# A minibinder against a hydrogenase maturation protease

A histidine on a target helix, next to a glutamate, marked one edge of the binding site. Beyond it lay a patch of leucines and methionines bordered by aspartates. The target was a hydrogenase maturation protease from a Deltaproteobacteria bacterium, and the binder was a 63-residue miniprotein. All structures and binding effects here are model predictions, not experimental findings.

Target sequence: MPQKNVIILGVGNLILKDEGVGVHVVKEMENRELPPGVEVIDGGTATMDLLSIIHESEKIIVIDALTSGGQPGTIYRCLPEELMDAPERPLSLHQVDLLDVLLMARQLGGHVSVVIIGVEPKEISCGMELTPEVKAAVPKVIKAIFKELKGMGYA

Starting binder: DKLARMYPMYLAFHDRAKAGKVTQEEAEAVVEELRREADGRYTFLIHRAAVSDARKYGFRINQ

Predicted complex (target, then binder):
């Protein structure tokens, strides 16, 4: 089997309500059967393994909270370049870190494909629970992830 | 230029360590060389990635 695989990377801060949505999604997916060559990783807000992940992966599907002016729970699909070219959209610290590392790796000859599936947050404040709107988005995000995998021939 | 040298060094270490082709002494030497060269955000990330990989593959790293 190929050494390169698809990584589903959930990022965000679990203790800041909707900012933790990416982690909530991947934790839910840990209980599911995944196609061969597909892994789920709880990335949290730390990027310690990101270079390893970039090196080993053919594609990374990043799941994160993404503020883009939609209603809470709206799901976006975008490329890292689109986040960089949207000056009206504020980025979190972990989003800046992720983009920086991806840019460095690509400048040095890396060729990993990245897509971001974002969820519009309602509340980013102290708490462990997703708001109802964002919680309702979780199964829809999982469906979008499997759609991405099917388009690549994985499922 | 420093990144252009350090990043391939890390990638080679990663692949060899994953394949079981690295000794404890070799892992220590690579991690220490990357530590000595690290002087900015991306070079620190490369050093920390090497430490993380070394620990993942069973090496003892005191950094």
């Amino acid at each position: 089997m190929p050494q390169k695989n698809v990584i589903i990377l959930g990022v965000g801060n679990l203790i800041l309500k909707d900012e933790g949505v990416g982690v909530h999604v991947v934790k839910e997916m840990e209980n599911r059967e995944l196609p061969p060559g597909v892994e789920v990783i709880d990335g949290g807000t730390a990027t310690m393994d990101l270079l390893s992940i970039i090196h080993e992966s053919e594609k990374i599907i990043v799941i994160d909270a993404l503020t883009s002016g939609g209603q809470p729970g709206t799901i976006y699909r975008c490329l890292p370049e689109e986040l960089m070219d949207a000056p009206e959209r504020p980025l979190s610290l972990h989003q800046v870190d992720l983009l920086d590392v991806l840019l460095m790796a690509r400048q040095l000859g890396g060729h990993v494909s990245v897509v971001i599936i974002g969820v519009e947050p309602k509340e980013i404040s102290c708490g462990m629970e997703l708001t109802p709107e964002v919680k309702a988005a979780v199964p829809k995000v999982i469906k979008a992830i499997f759609k991405e995998l099917k388009g690549m021939g994985y499922a | 230029d420093k990144l252009a040298r350090m990043y391939p060094m890390y990638l080679a270490f990663h692949d060899r360590a994953k394949a079981g082709k690295v000794t404890q002494e070799e892992a220590e030497a690579v991690v220490e060389e990357l530590r000595r060269e690290a002087d900015g955000r991306y070079t620190f990330l490369i050093h920390r990635a090497a430490v993380s990989d070394a620990r993942k593959y069973g090496f003892r790293i005191n950094q």

The binder used its first and third helices. Helix 1 ran from target M104 and L108 to target H55 and E56, while helix 3 met target D49, L51, D97, D100 and M104. Each mutant was compared with the template, the best design up to that point.

## Around target L51 and H55

The first mutant, L45->V, A49->G and Y57->N, ranked far worse. Binder A49 had rested on target L51, while L45 had only grazed target L51 and V101, and Y57 target E56. The mutant could not be placed with confidence. Glycine removes a methyl group and tends to loosen a helix, which may have contributed.

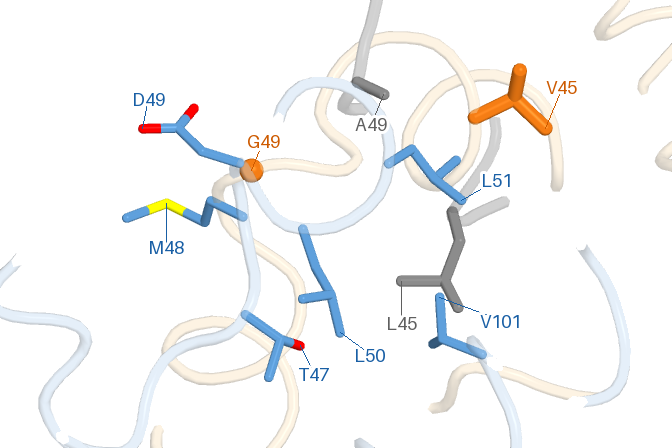
Binder A49->G and L45->V near target M48, L51 and V101, with old side chains gray, new ones orange and target residues blue. Dashes in these pictures mark polar contacts in a single prediction; only those that persist from model to model count as bonds in the text.

With Y10->F, K18->L and S52->N, predicted affinity decreased. Binder F10 still lay against target L51. Binder N52 kept the hydrogen bond to target D49 and added contact with target M48, and binder D53 gained a hydrogen bond to target S52. Leucine at 18, however, could not replace the lysine's salt bridge to target E56. That lost charge pair was the likeliest cost.

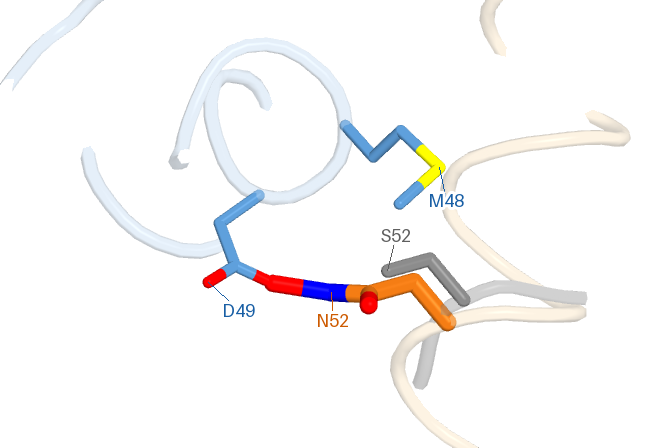
Binder S52->N beside target M48 and D49.

Y7->F, D15->E and D53->M were together predicted to impair binding severely. Binder Y7 had leaned on target A105 and L108, D15 had hydrogen-bonded to target H55, and D53 had brushed target S52. No reliable pose emerged. Removing a hydroxyl or lengthening an acid looks conservative, but either can upset a close fit.

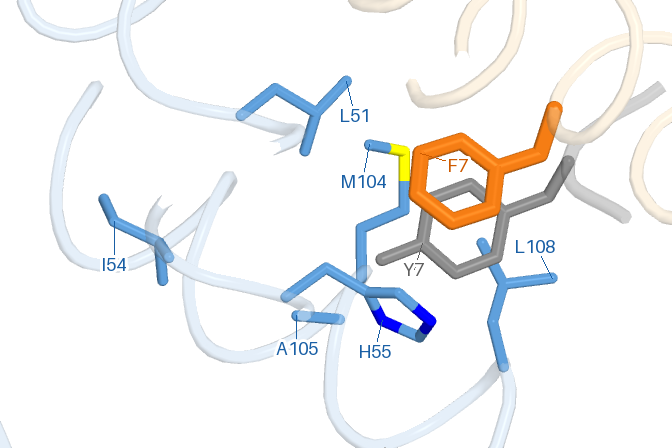
Binder Y7->F among target L51, M104, A105 and L108.

The modelled interface deteriorated sharply with L3->M, D15->Y, S52->K and K56->N. Binder L3 had covered target M104 and L108, and K56 had no lasting partner. Binder D15 and S52 had hydrogen-bonded to target H55 and D49, bonds that much longer side chains might struggle to reproduce. The mutant's placement was too uncertain to check this.

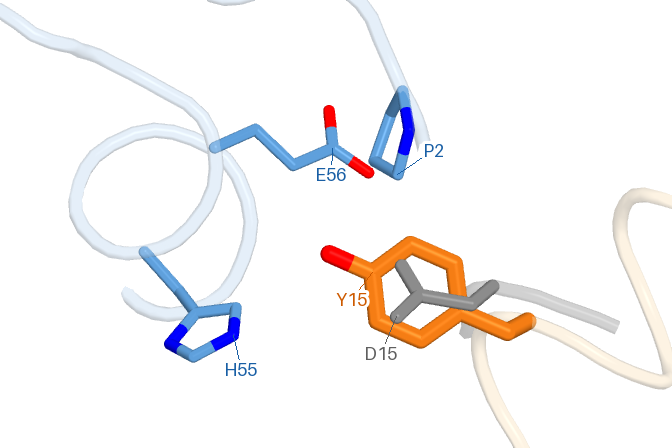
Binder D15->Y near target H55 and E56.

## The surface around target M104

Y42->L, I46->V and R48->E made the modelled interaction stronger. Binder Y42 had touched target D100 and M104, whereas leucine kept only D100. Binder V46 now reached M104, where isoleucine had merely skimmed target L51. Binder R48 had lacked a steady partner, and glutamate only just met target M48. The smaller side chains may have let helix 3 settle differently, though the contacts offered no clear explanation. This mutant became the template.

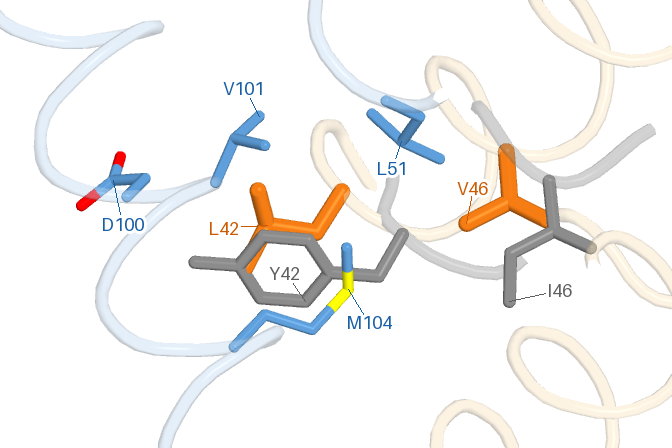
Binder Y42->L and I46->V facing target L51, D100, V101 and M104.

The mutant carrying D15->L, K18->R and L42->Y ranked much worse. In the template, these binder positions had engaged target H55, E56 and D100 respectively, and the mutant had no dependable pose. Tyrosine at 42 had been tolerated in the starting design, and arginine kept the charge at 18. Suspicion therefore fell on leucine at 15, which cannot hydrogen-bond to histidine.

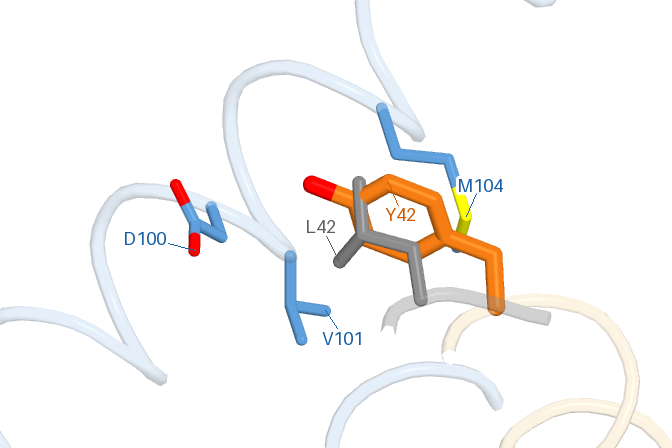
Binder L42->Y near target D100, V101 and M104.

Predicted affinity increased with A4->M, P8->R, V46->I and S52->W. Binder A4 had hardly reached target L108, but methionine spread across target M104, Q107 and L108. Binder R8 also met L108, where proline had made no steady contact. Binder W52 gave up the serine's hydrogen bond to target D49 and laid its ring against target M48 and D49.

Restoring binder I46 shifted its contact from target M104 to L51, and binder L45 now pressed on target L51 and D97. Broader coverage of nonpolar surface probably helped, as might removing a proline from a helix. All four substitutions entered the template.

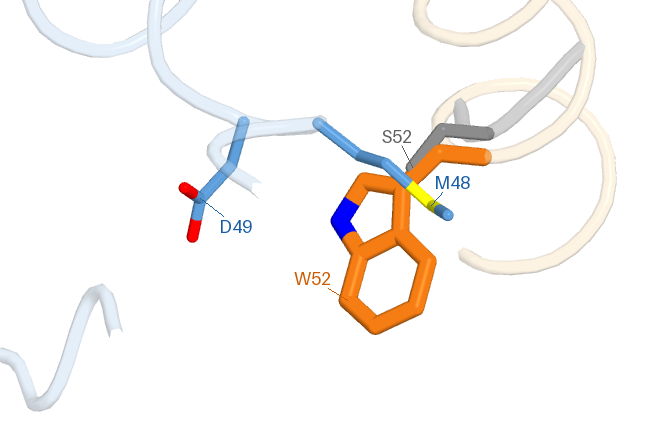
Binder S52->W beside target M48 and D49.

## Target D97, D100 and the neighbouring leucines

R8->V, R41->Y, L45->F and E48->P made the modelled interaction far weaker, leaving no trustworthy pose. Binder R8 had touched target L108, L45 had sat against target L51 and D97, and R41 had formed salt bridges with target D97 and D100. Tyrosine could not supply that positive charge. Binder E48 had no steady contact, but proline there could have distorted helix 3.

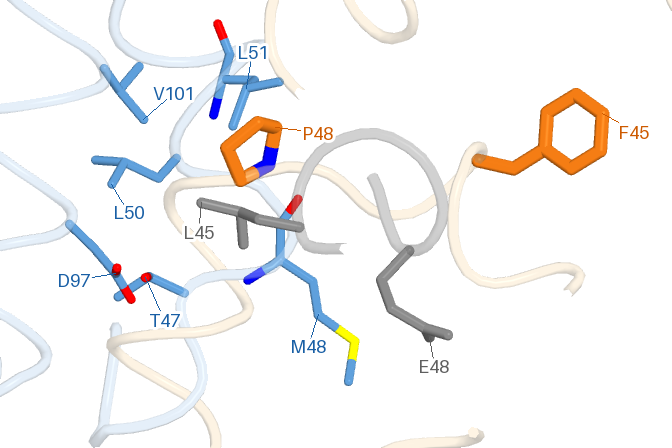
Binder L45->F and E48->P near target M48, L51, D97 and V101.

For Y10->F, D15->E and L42->W, the predicted loss of affinity was large, and the binding mode became uncertain. Binder Y10 by now both contacted target L51 and hydrogen-bonded to the backbone of target S52, a bond that phenylalanine cannot make. Glutamate again lengthened the binder's partner for target H55, and tryptophan added bulk where L42 had met target D100. Any of these could have mattered.

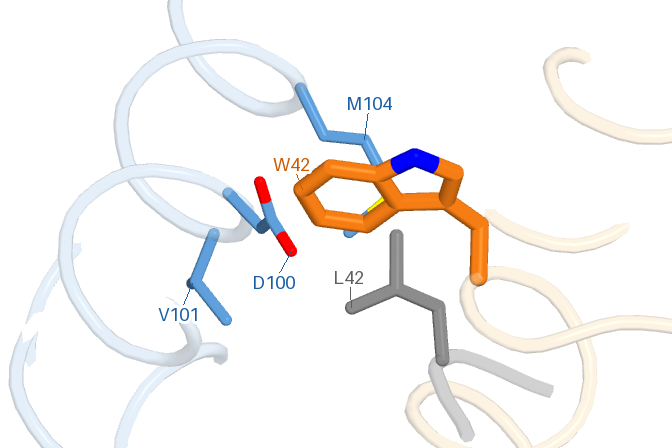
Binder L42->W near target D100, V101 and M104.

L42->A, A49->V and Y57->Q ranked far below the template. Binder L42 had rested on target D100 and A49 on target L51, while Y57 had been marginal to target E56. Alanine may have left a gap at 42 and branched valine may have crowded 49, but no credible complex was available to confirm either.

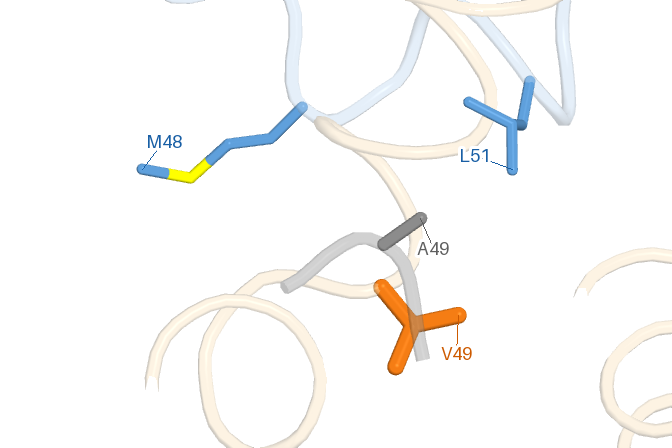
Binder A49->V near target M48 and L51.

Introducing R8->F, L45->W and I46->W was predicted to impair binding greatly. Binder R8 had lain on target L108, and both L45 and I46 had contacted target L51. The pose was no longer well defined. Two adjacent tryptophans were plausibly too bulky for a surface already covered by aliphatic side chains.

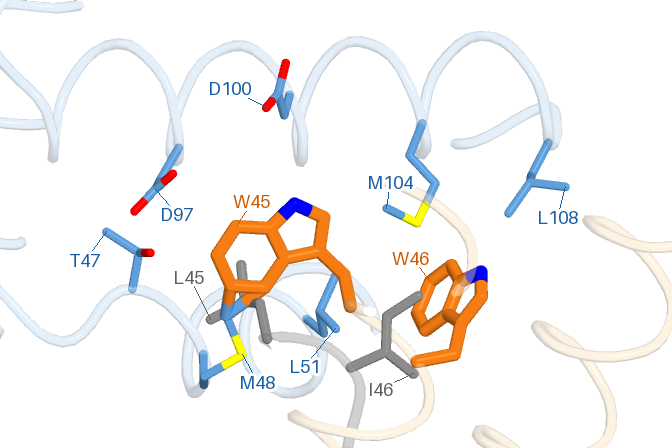
Binder L45->W and I46->W among target L51, D97, D100 and M104.

## Helix 1 along target L108

After M4->A, R8->E and L42->Y, the modelled interface deteriorated badly and had no settled arrangement. Alanine could not match binder M4's reach over target M104, Q107 and L108. Glutamate reversed the binder's charge beside target L108, and tyrosine enlarged the side chain at target D100. Since A4 and Y42 had both worked in the starting pose, the glutamate or the combination may have been responsible.

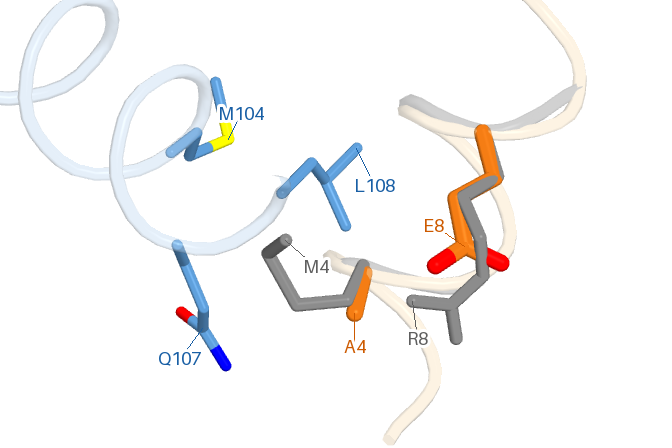
Binder M4->A and R8->E near target M104, Q107 and L108.

Predicted affinity decreased steeply with Y7->M, R8->Y and D15->S. In the template, binder Y7 spanned target L51, M104, A105 and L108, with R8 also on L108 and D15 bonded to target H55. Methionine lacks the broad ring, and serine is shorter than aspartate and uncharged. Both ends of the contact strip may have loosened, and the mutant could not be positioned reliably.

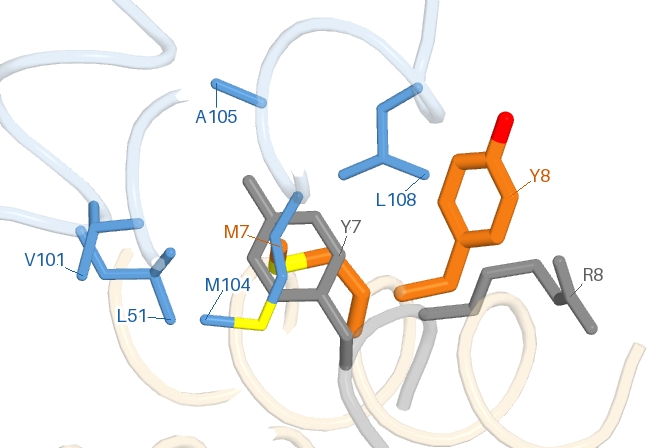
Binder Y7->M and R8->Y near target L51, M104, A105 and L108.

Y7->L, Y10->M and A49->E also ranked far worse, without a convincing pose. All three original binder residues had touched target L51. The mutant removed both rings and the hydroxyl that could bond to the target S52 backbone. It also put a charge next to L51, probably a poor match for a leucine.

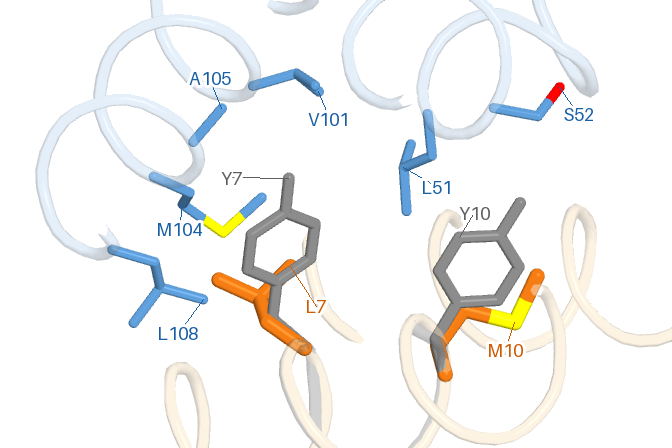
Binder Y7->L and Y10->M near target L51, S52, M104 and L108.

## Helix 3 and its neighbours

The modelled interaction became much weaker with Y10->H, R41->L, L42->Q and L45->E. Binder Y10 and L45 had shared target L51, L42 had touched target D100, and R41 had paired with target D97 and D100. Removing the arginine while adding an acid near those aspartates could have turned attraction into repulsion, although the resulting pose was too doubtful to interpret.

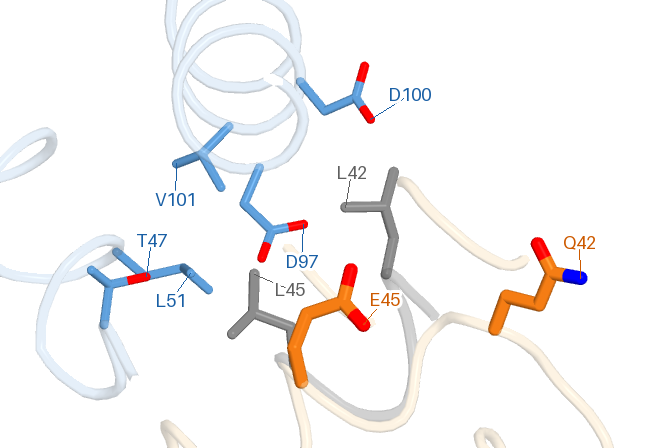
Binder L45->E and L42->Q near target L51, D97 and D100.

Y10->T, R41->V and L45->F caused a large drop in predicted affinity, again with no secure placement. Threonine was probably too short to replace binder Y10 at target L51 and S52. Valine could not pair with target D97 and D100, and phenylalanine changed the shape that had fitted against target L51 and D97.

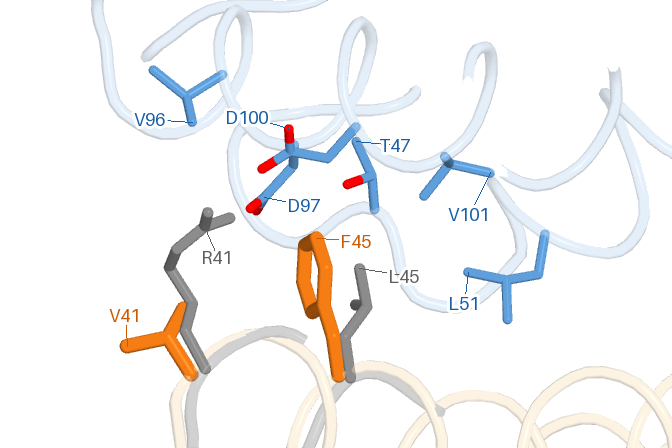
Binder L45->F and R41->V near target L51, V96, D97 and D100.

With L3->V, T43->S and D53->L, the modelled interface improved. Binder V3 only grazed target M104, which leucine had contacted more fully. Position 43 had no steady partner before or after, and L53 lost the aspartate's faint contact with target S52. Elsewhere, binder L42 and I46 gained contact with target M104, and binder H14 gained a hydrogen bond to target S52. The benefit seemed indirect, perhaps a small change in how the helices sat. These substitutions were kept.

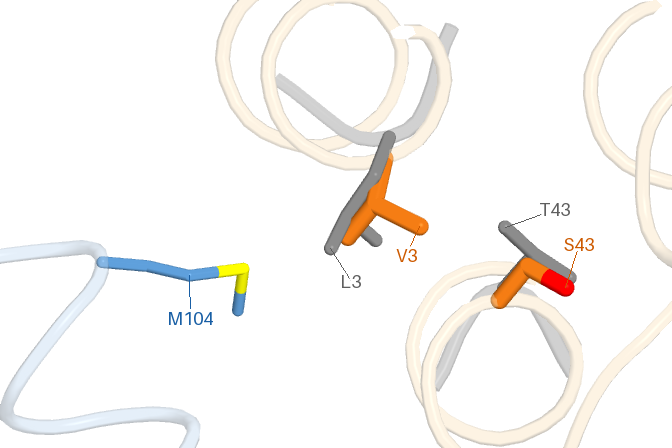
Binder L3->V and T43->S, shown with target M104.

## The whole interface

That mutant was the best design overall. It ranked far better than the start and had a confidently predicted interface. It carried L3->V, A4->M, P8->R, Y42->L, T43->S, R48->E, S52->W and D53->L.

Final binder: DKVMRMYRMYLAFHDRAKAGKVTQEEAEAVVEELRREADGRLSFLIHEAAVWLARKYGFRINQ

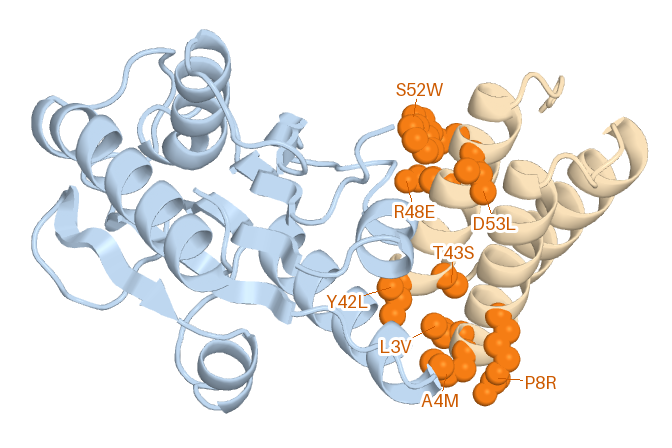
The final complex, with the target pale blue, the binder pale orange and side chains that differ from the start as orange spheres.

Because substitutions always came in groups, preferences at single positions remain inferences. The predictions favored broad nonpolar coverage of target L51, M104 and L108. On the binder, this meant tyrosines at 7 and 10, aliphatic side chains at 42, 45 and 46, and a small alanine at 49. Long side chains at 4 and 8 extended coverage over target L108, and tryptophan at 52 covered target M48 and D49.

Around that core, the predictions favored matched polar partners: binder D15 for target H55, with L11 alongside, H14 for target S52 and E56, K18 for target E56, and R41 for target D97 and D100. They argued against replacing binder Y7, D15, R41, L45 or A49, since every mutant that did so ranked far worse. They also disfavored combinations that put bulky rings at binder 45 and 46, acids beside target L51 or D97, or glycine or proline within helix 3.